User: How can a nanobody grip a site that is mostly greasy helix surface but has charged residues along its edge? The target is the large ribosomal subunit protein uL10 from Psychrobacter arcticus.

Target: MALTLEQKQQVVAEVSEVAANAYSAVAAEYHGIGVAKLTKLREQAREKGVVLKVVKNTLAKRAFEGTKFESMSDRMTGPLLLAFSMEDLGSAARVVFDFSKDNKALETKLVSVGGVVYGPEELERVSKLPTRDEAISILMATMNAPVTKLVQTMNAVPGKLVRTVAAIKDAKEAA

Starting nanobody: QVQLQESGGGLVQAGGSLRLSCAASGNIYFYYIMGWYRQAPGKEREFVAAILYDGITKYADSVKGRFTISRDNAKNTVYLQMNSLKPEDTAVYYCASLILGYWGQGTQVTVSS

Advisor: It has to cover nonpolar side chains without burying charges that lack a partner. Every structure and effect described here is computed, not measured. Numbering is sequential along each chain, rather than by an antibody scheme. Each step mutates the parent sequence, meaning the best binder so far.

User: What do Y31N, Y53R and I99T do?

Advisor: The binder's Y53, in CDR2, rests on target Y23, D88 and L89, and I99, in CDR3, on target P130. Y31, in CDR1, has no stable partner. The predicted effect is strongly negative. No reliable pose emerges, so contacts cannot explain the loss.

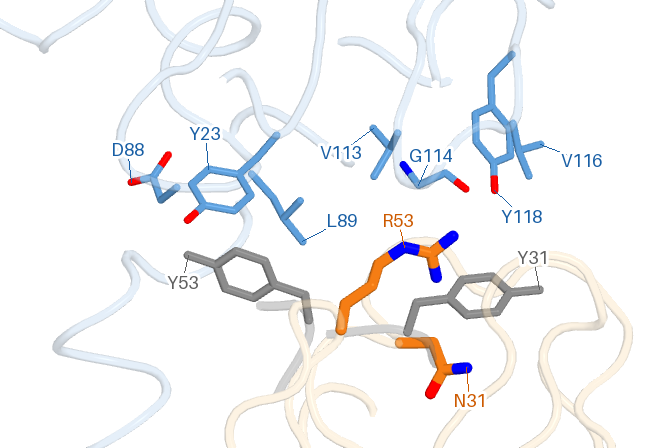
Y53R and Y31N are overlaid on the parent's pose, with old side chains gray, new ones orange and target residues, including Y23, L89 and V113, blue. Only one of the repeated predictions is pictured each time, with dashes for its possible hydrogen bonds; some don't hold up in repeat predictions, and the text doesn't count them.

User: What about G26Y and Y32H in CDR1, with G101W in CDR3?

Advisor: G26 has no regular contact, and G101 only grazes target V151 and M154. Y32 touches target L89, L129, P130 and A135 and hydrogen-bonds to the P130 backbone. The predicted effect is positive, and this becomes the parent sequence. Y26 reaches target Y118, H32 keeps the hydrogen bond, and W101 covers target V147, L150, V151 and M154. Rings in place of glycines plausibly bury more nonpolar surface, though no mutation can take sole credit.

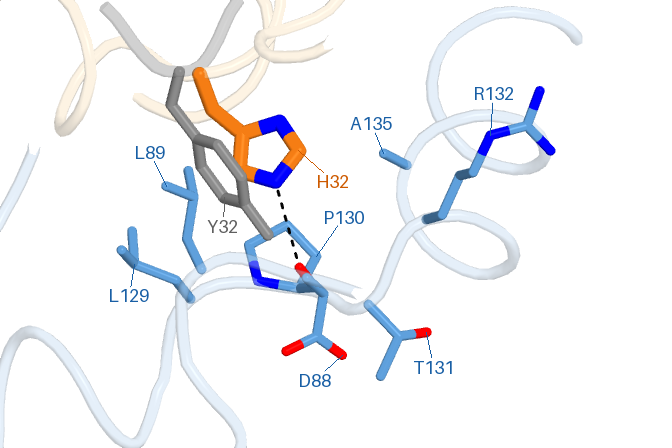
Y32H is shown with target L89, L129, P130 and A135.

User: And I33L alone?

Advisor: I33, in CDR1, touches target A135. Here the predicted effect is positive, so the mutation is kept. The pose shifts: L33 meets target A135, I138 and L139, while binder I28 gains contacts and Y29 loses some. Leucine branches farther from the backbone, which may fit this helix better.

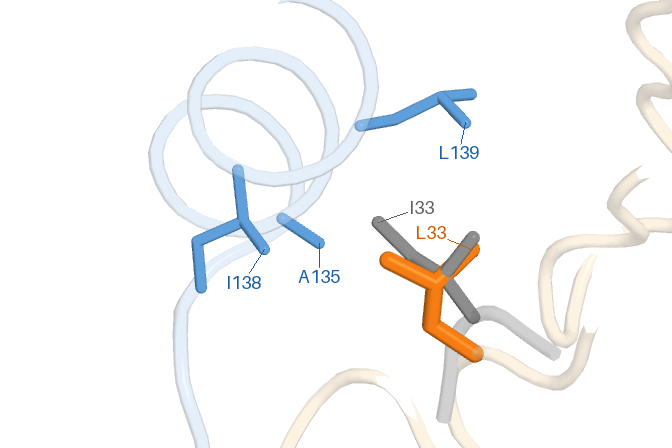
I33L appears beside target A135, I138 and L139.

User: How do Y31R, Y53R and D54N fare?

Advisor: Y31 now touches target G114. Y53 lies against target Y23, E87, D88, L89 and R132, hydrogen-bonding to the E87 backbone. Its neighbor D54 touches target Y23 and forms a salt bridge with R132. This step has a strongly negative predicted effect and yields no trustworthy pose. Adding positive charge and removing an acid near target R132 may be responsible.

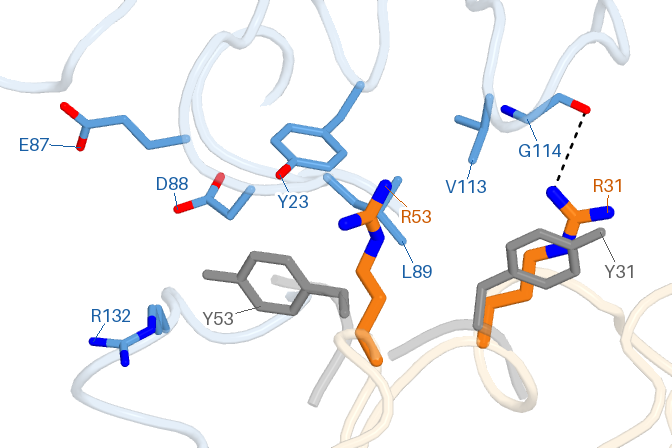
Y53R and Y31R are drawn with target Y23, E87, G114 and R132.

User: What happens with Y31I and I56L?

Advisor: Y31 sits on target G114, while I56, in CDR2, just brushes target R132. The predicted effect is positive, and both join the parent sequence. I31 contacts target V113 and G114, and L56 finds target I136. Each gains an aliphatic partner, so either could contribute.

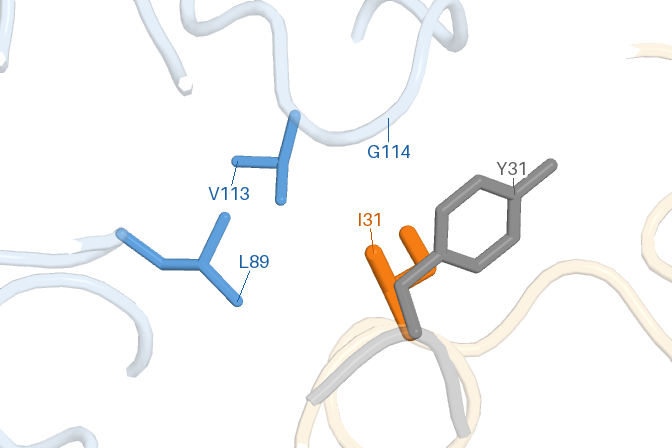
Y31I is shown near target L89, V113 and G114.

User: And I28W with I31M?

Advisor: I28, in CDR1, nestles among target Y118, R125, V126 and L129, and I31 covers target V113 and G114. The pair has a negative predicted effect. W28 moves onto target L89, V113, G114 and V116, and M31 has no lasting contact. The large indole may displace its neighbor from that patch.

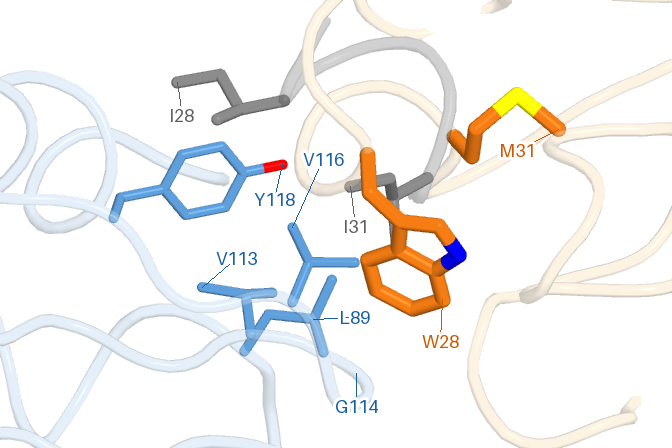
I28W and I31M appear near target V113, G114 and V116, with the parent overlaid on the new pose.

User: What about I31F with Y53L?

Advisor: I31 touches target V113 and G114, and Y53 spans target Y23, R132 and the E87 to L89 loop. The predicted effect is sharply negative. In a shifted pose, F31 lacks a steady partner and L53 keeps only target Y23 and L89. Lost packing at either position, or the lost hydrogen bond, could account for it.

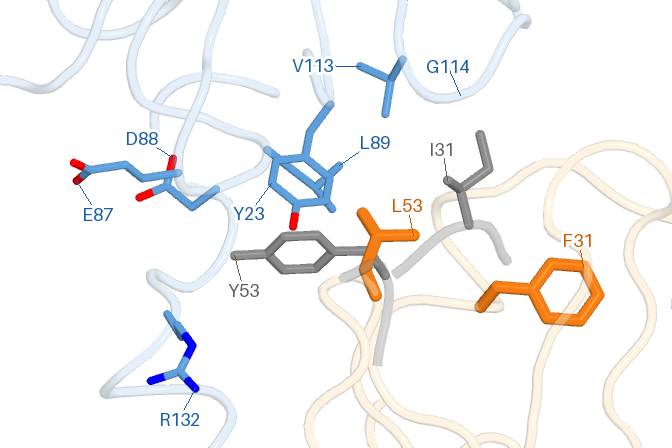
Y53L and I31F are shown with target Y23, E87, L89 and V113.

User: What does Y29W do?

Advisor: Y29, in CDR1, leans on target R125 and L129. The predicted effect is negative. W29 touches target K128, L129 and P130 but leaves R125. That exchange does not clearly explain the decline.

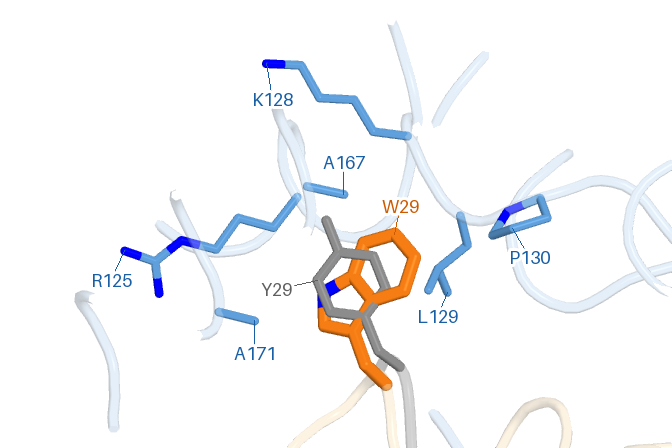
Y29W is drawn beside target R125, K128, L129 and P130.

User: How about Y53N and L98M?

Advisor: Y53 holds the target's E87 loop, Y23 and R132, while L98, in CDR3, skims target I138, L139 and T142. A large negative effect is predicted. M98 reaches target L139, but N53 retains only L89, and the binder's framework Y37 loses a hydrogen bond to target T142. Asparagine is probably too short to replace the ring, although M98 may share the blame.

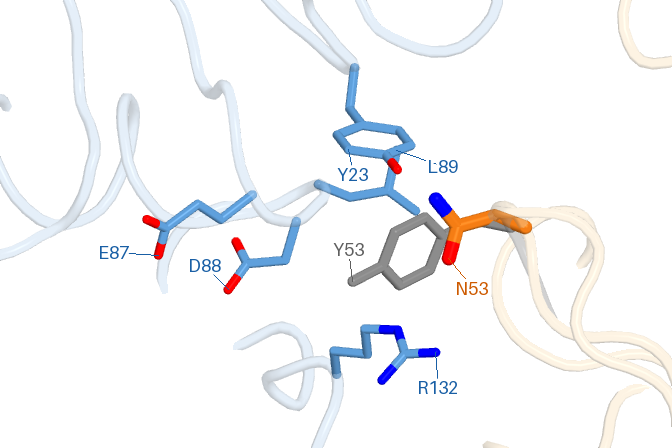
Y53N appears with target Y23, E87, L89 and R132.

User: And I31T with D54M?

Advisor: I31 lies on target V113 and G114, and D54 pairs with target R132 beside Y23. Their predicted effect is strongly negative. The pose shifts and T31 has no stable contact. M54 touches target Y23 and R132 but cannot form a salt bridge, so lost charge pairing and lost packing are both plausible causes.

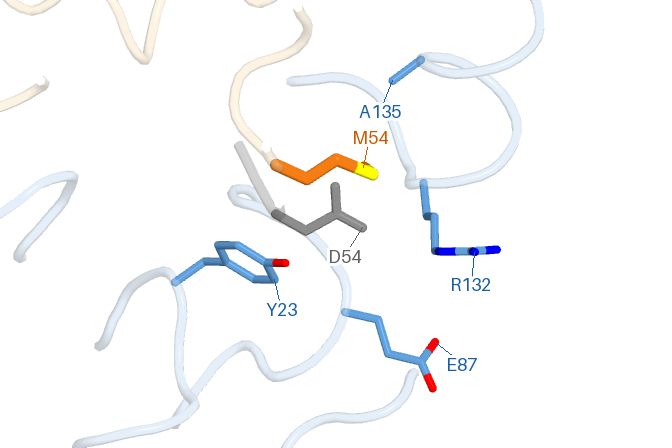
D54M is shown with target Y23 and R132.

User: What comes of A50V, Y53Q and D54V, all in CDR2?

Advisor: A50 sits against target L139, while Y53 and D54 share the patch around target Y23 and R132. The predicted effect is heavily negative, with no dependable pose. Removing both ring and acid may undo that patch, but the individual costs are unknown.

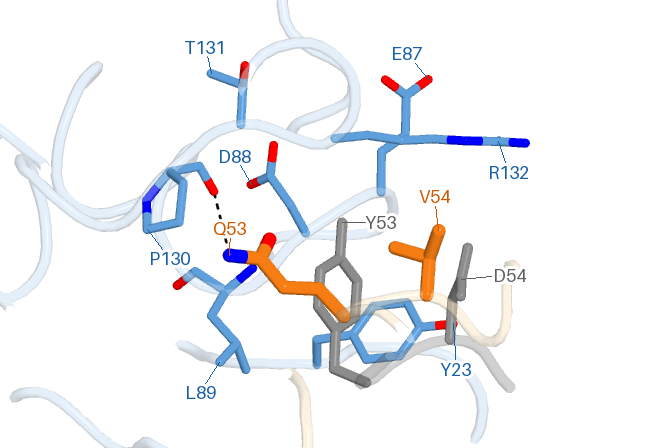
Y53Q and D54V are drawn near target Y23, E87 and R132.

User: And L33H, L56N and K58L?

Advisor: L33 touches target A135, I138 and L139, L56 touches I136, and K58, in CDR2, lies along L139 and M143. The predicted effect is strongly negative, and the binder's placement is uncertain. Polar groups at 33 and 56 would likely suit this greasy helix poorly.

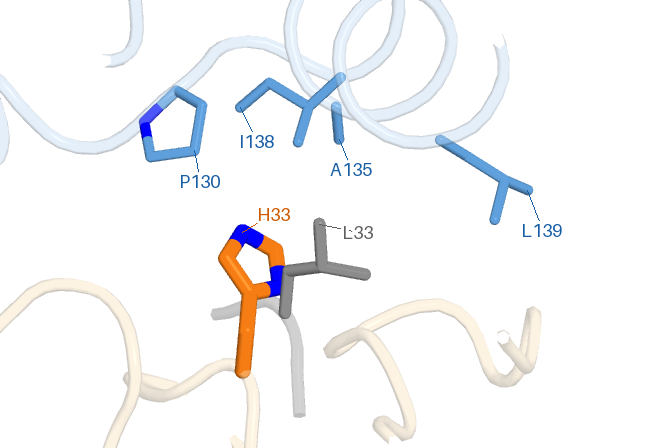
L33H appears beside target A135, I138 and L139.

User: What about I28F, L33V and A50M?

Advisor: I28 contacts target Y118, R125, V126 and L129, while L33 and A50 meet the helix around target L139. Together they have a large negative predicted effect. The pose shifts, F28 adds target V113 and E122, and M50 keeps L139, but V33 loses its hold on the helix. Valine may be too short, or methionine too bulky.

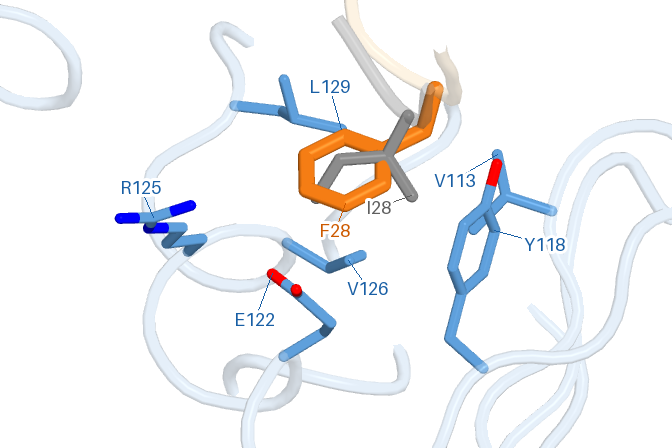
I28F is shown among target V113, Y118, E122 and V126.

User: How does D54E fare?

Advisor: D54 touches target Y23 and pairs with R132. Its replacement has a negative predicted effect. E54 preserves the salt bridge, but binder Y53 loses contact with target R132. The extra methylene may disturb their shared geometry, suggesting that length matters as well as charge.

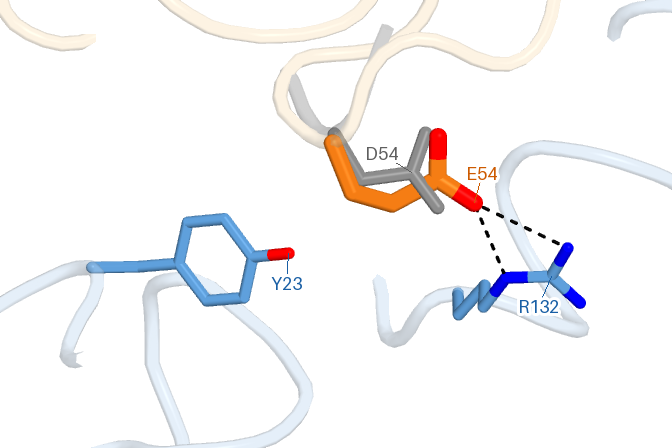
D54E is drawn with target Y23 and R132.

User: And Y53I by itself?

Advisor: Y53 contacts target Y23, D88, L89 and R132 and bonds to the E87 backbone. The predicted effect is strongly negative. I53 touches only target L89 and G114. This step isolates the position and suggests that hydrophobicity alone cannot replace tyrosine's reach, flat ring and hydrogen bond.

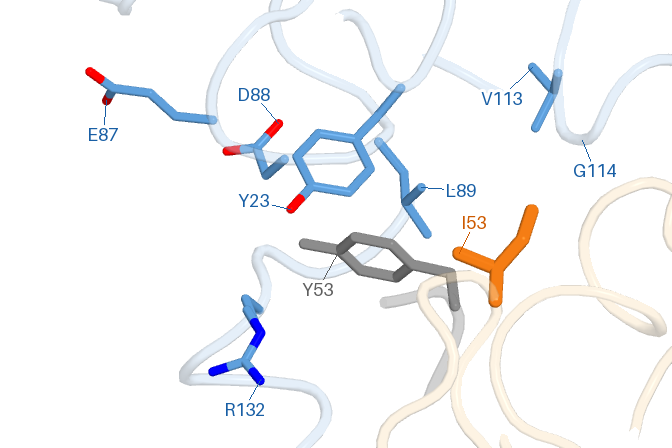
Y53I appears with target Y23, E87, L89 and G114.

User: What do A50Y, I99F and W101I do?

Advisor: A50 meets target L139, I99 meets P130, and W101 now covers T142, V147 and L150. The predicted effect is steeply negative. In a shifted pose, Y50 adds target I136 and F99 adds I138, but I101 has no consistent partner. Losing the indole or crowding the interface could outweigh those additions.

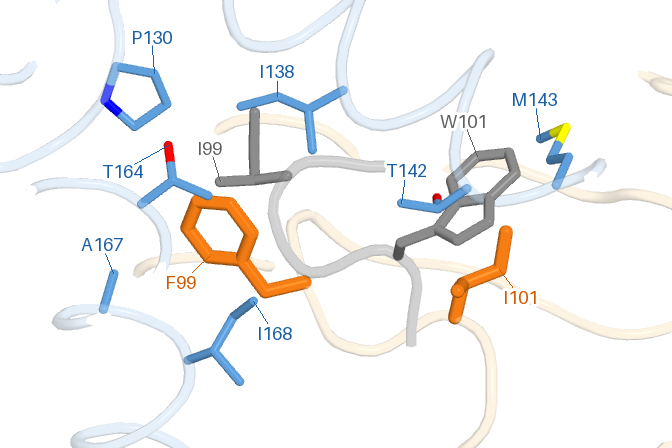
W101I and I99F appear near target P130, I138 and T142, with the parent overlaid on the new pose.

User: How about Y26F, Y53T and I99N?

Advisor: Y26 now touches target V116, Y53 the patch around target Y23 and L89, and I99 target P130. A strongly negative effect is predicted. As the pose shifts, F26 loses its contact and T53 keeps only target L89, while N99 stays on P130. The result fits the other losses of Y53, without isolating that cause.

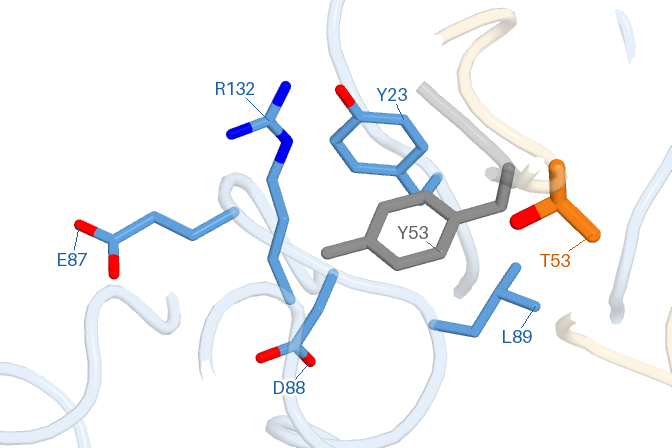
Y53T is shown with target Y23, E87, L89 and R132.

User: What does A50H do?

Advisor: A50 places its methyl group against target L139. The predicted effect is strongly negative. The binder adopts a different pose, with H50 touching target V116 and hydrogen-bonding to Y118. The original arrangement probably cannot accommodate a larger, polar ring here.

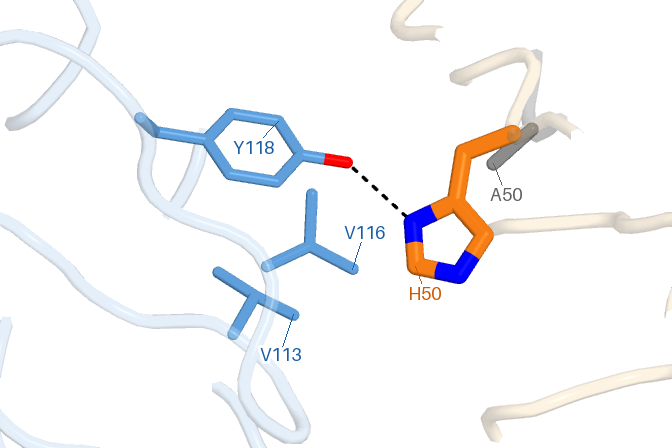
A50H appears near target V113, V116 and Y118, with the parent overlaid on the new pose.

User: Which design comes out best overall?

Advisor: The one carrying G26Y, Y31I, Y32H, I33L, I56L and G101W. Relative to the start, their predicted effect is strongly positive, and the interface is modelled with confidence.

Final sequence: QVQLQESGGGLVQAGGSLRLSCAASYNIYFIHLMGWYRQAPGKEREFVAAILYDGLTKYADSVKGRFTISRDNAKNTVYLQMNSLKPEDTAVYYCASLILWYWGQGTQVTVSS

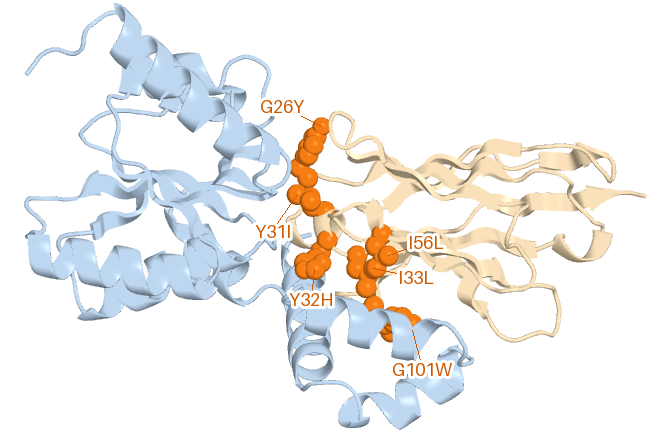
The whole final complex shows the target in pale blue and the binder in pale orange, with side chains that differ from the start as orange spheres.

User: So what does this target want from a binder?

Advisor: At the charged edge, the predictions favor tyrosine at binder position 53, packing against target Y23 and L89 and bonding to the E87 backbone, and a short acid at 54 to pair with target R132.

Along the nonpolar stretch from target A135 to L150, they favor leucine at 33 and a small alanine at 50. Leucine at 56 and tryptophan at 101 extend that coverage alongside binder Y37, R45, F47 and K58. Binder Y26, I28, Y29, I31, H32 and I99 cover the surface from target V113 to P130, largely with aliphatic and aromatic groups. Of the retained mutations, only I33L has support on its own; the others succeed in groups.

The predictions argue against replacing Y53, lengthening D54, or placing histidine at 50 or tryptophan at 29. Less directly, they discourage neutralizing D54, adding other bulk at 50, and putting polar side chains against the greasy helix. They favor side chains that fill available nonpolar space while leaving their neighbors' key contacts intact.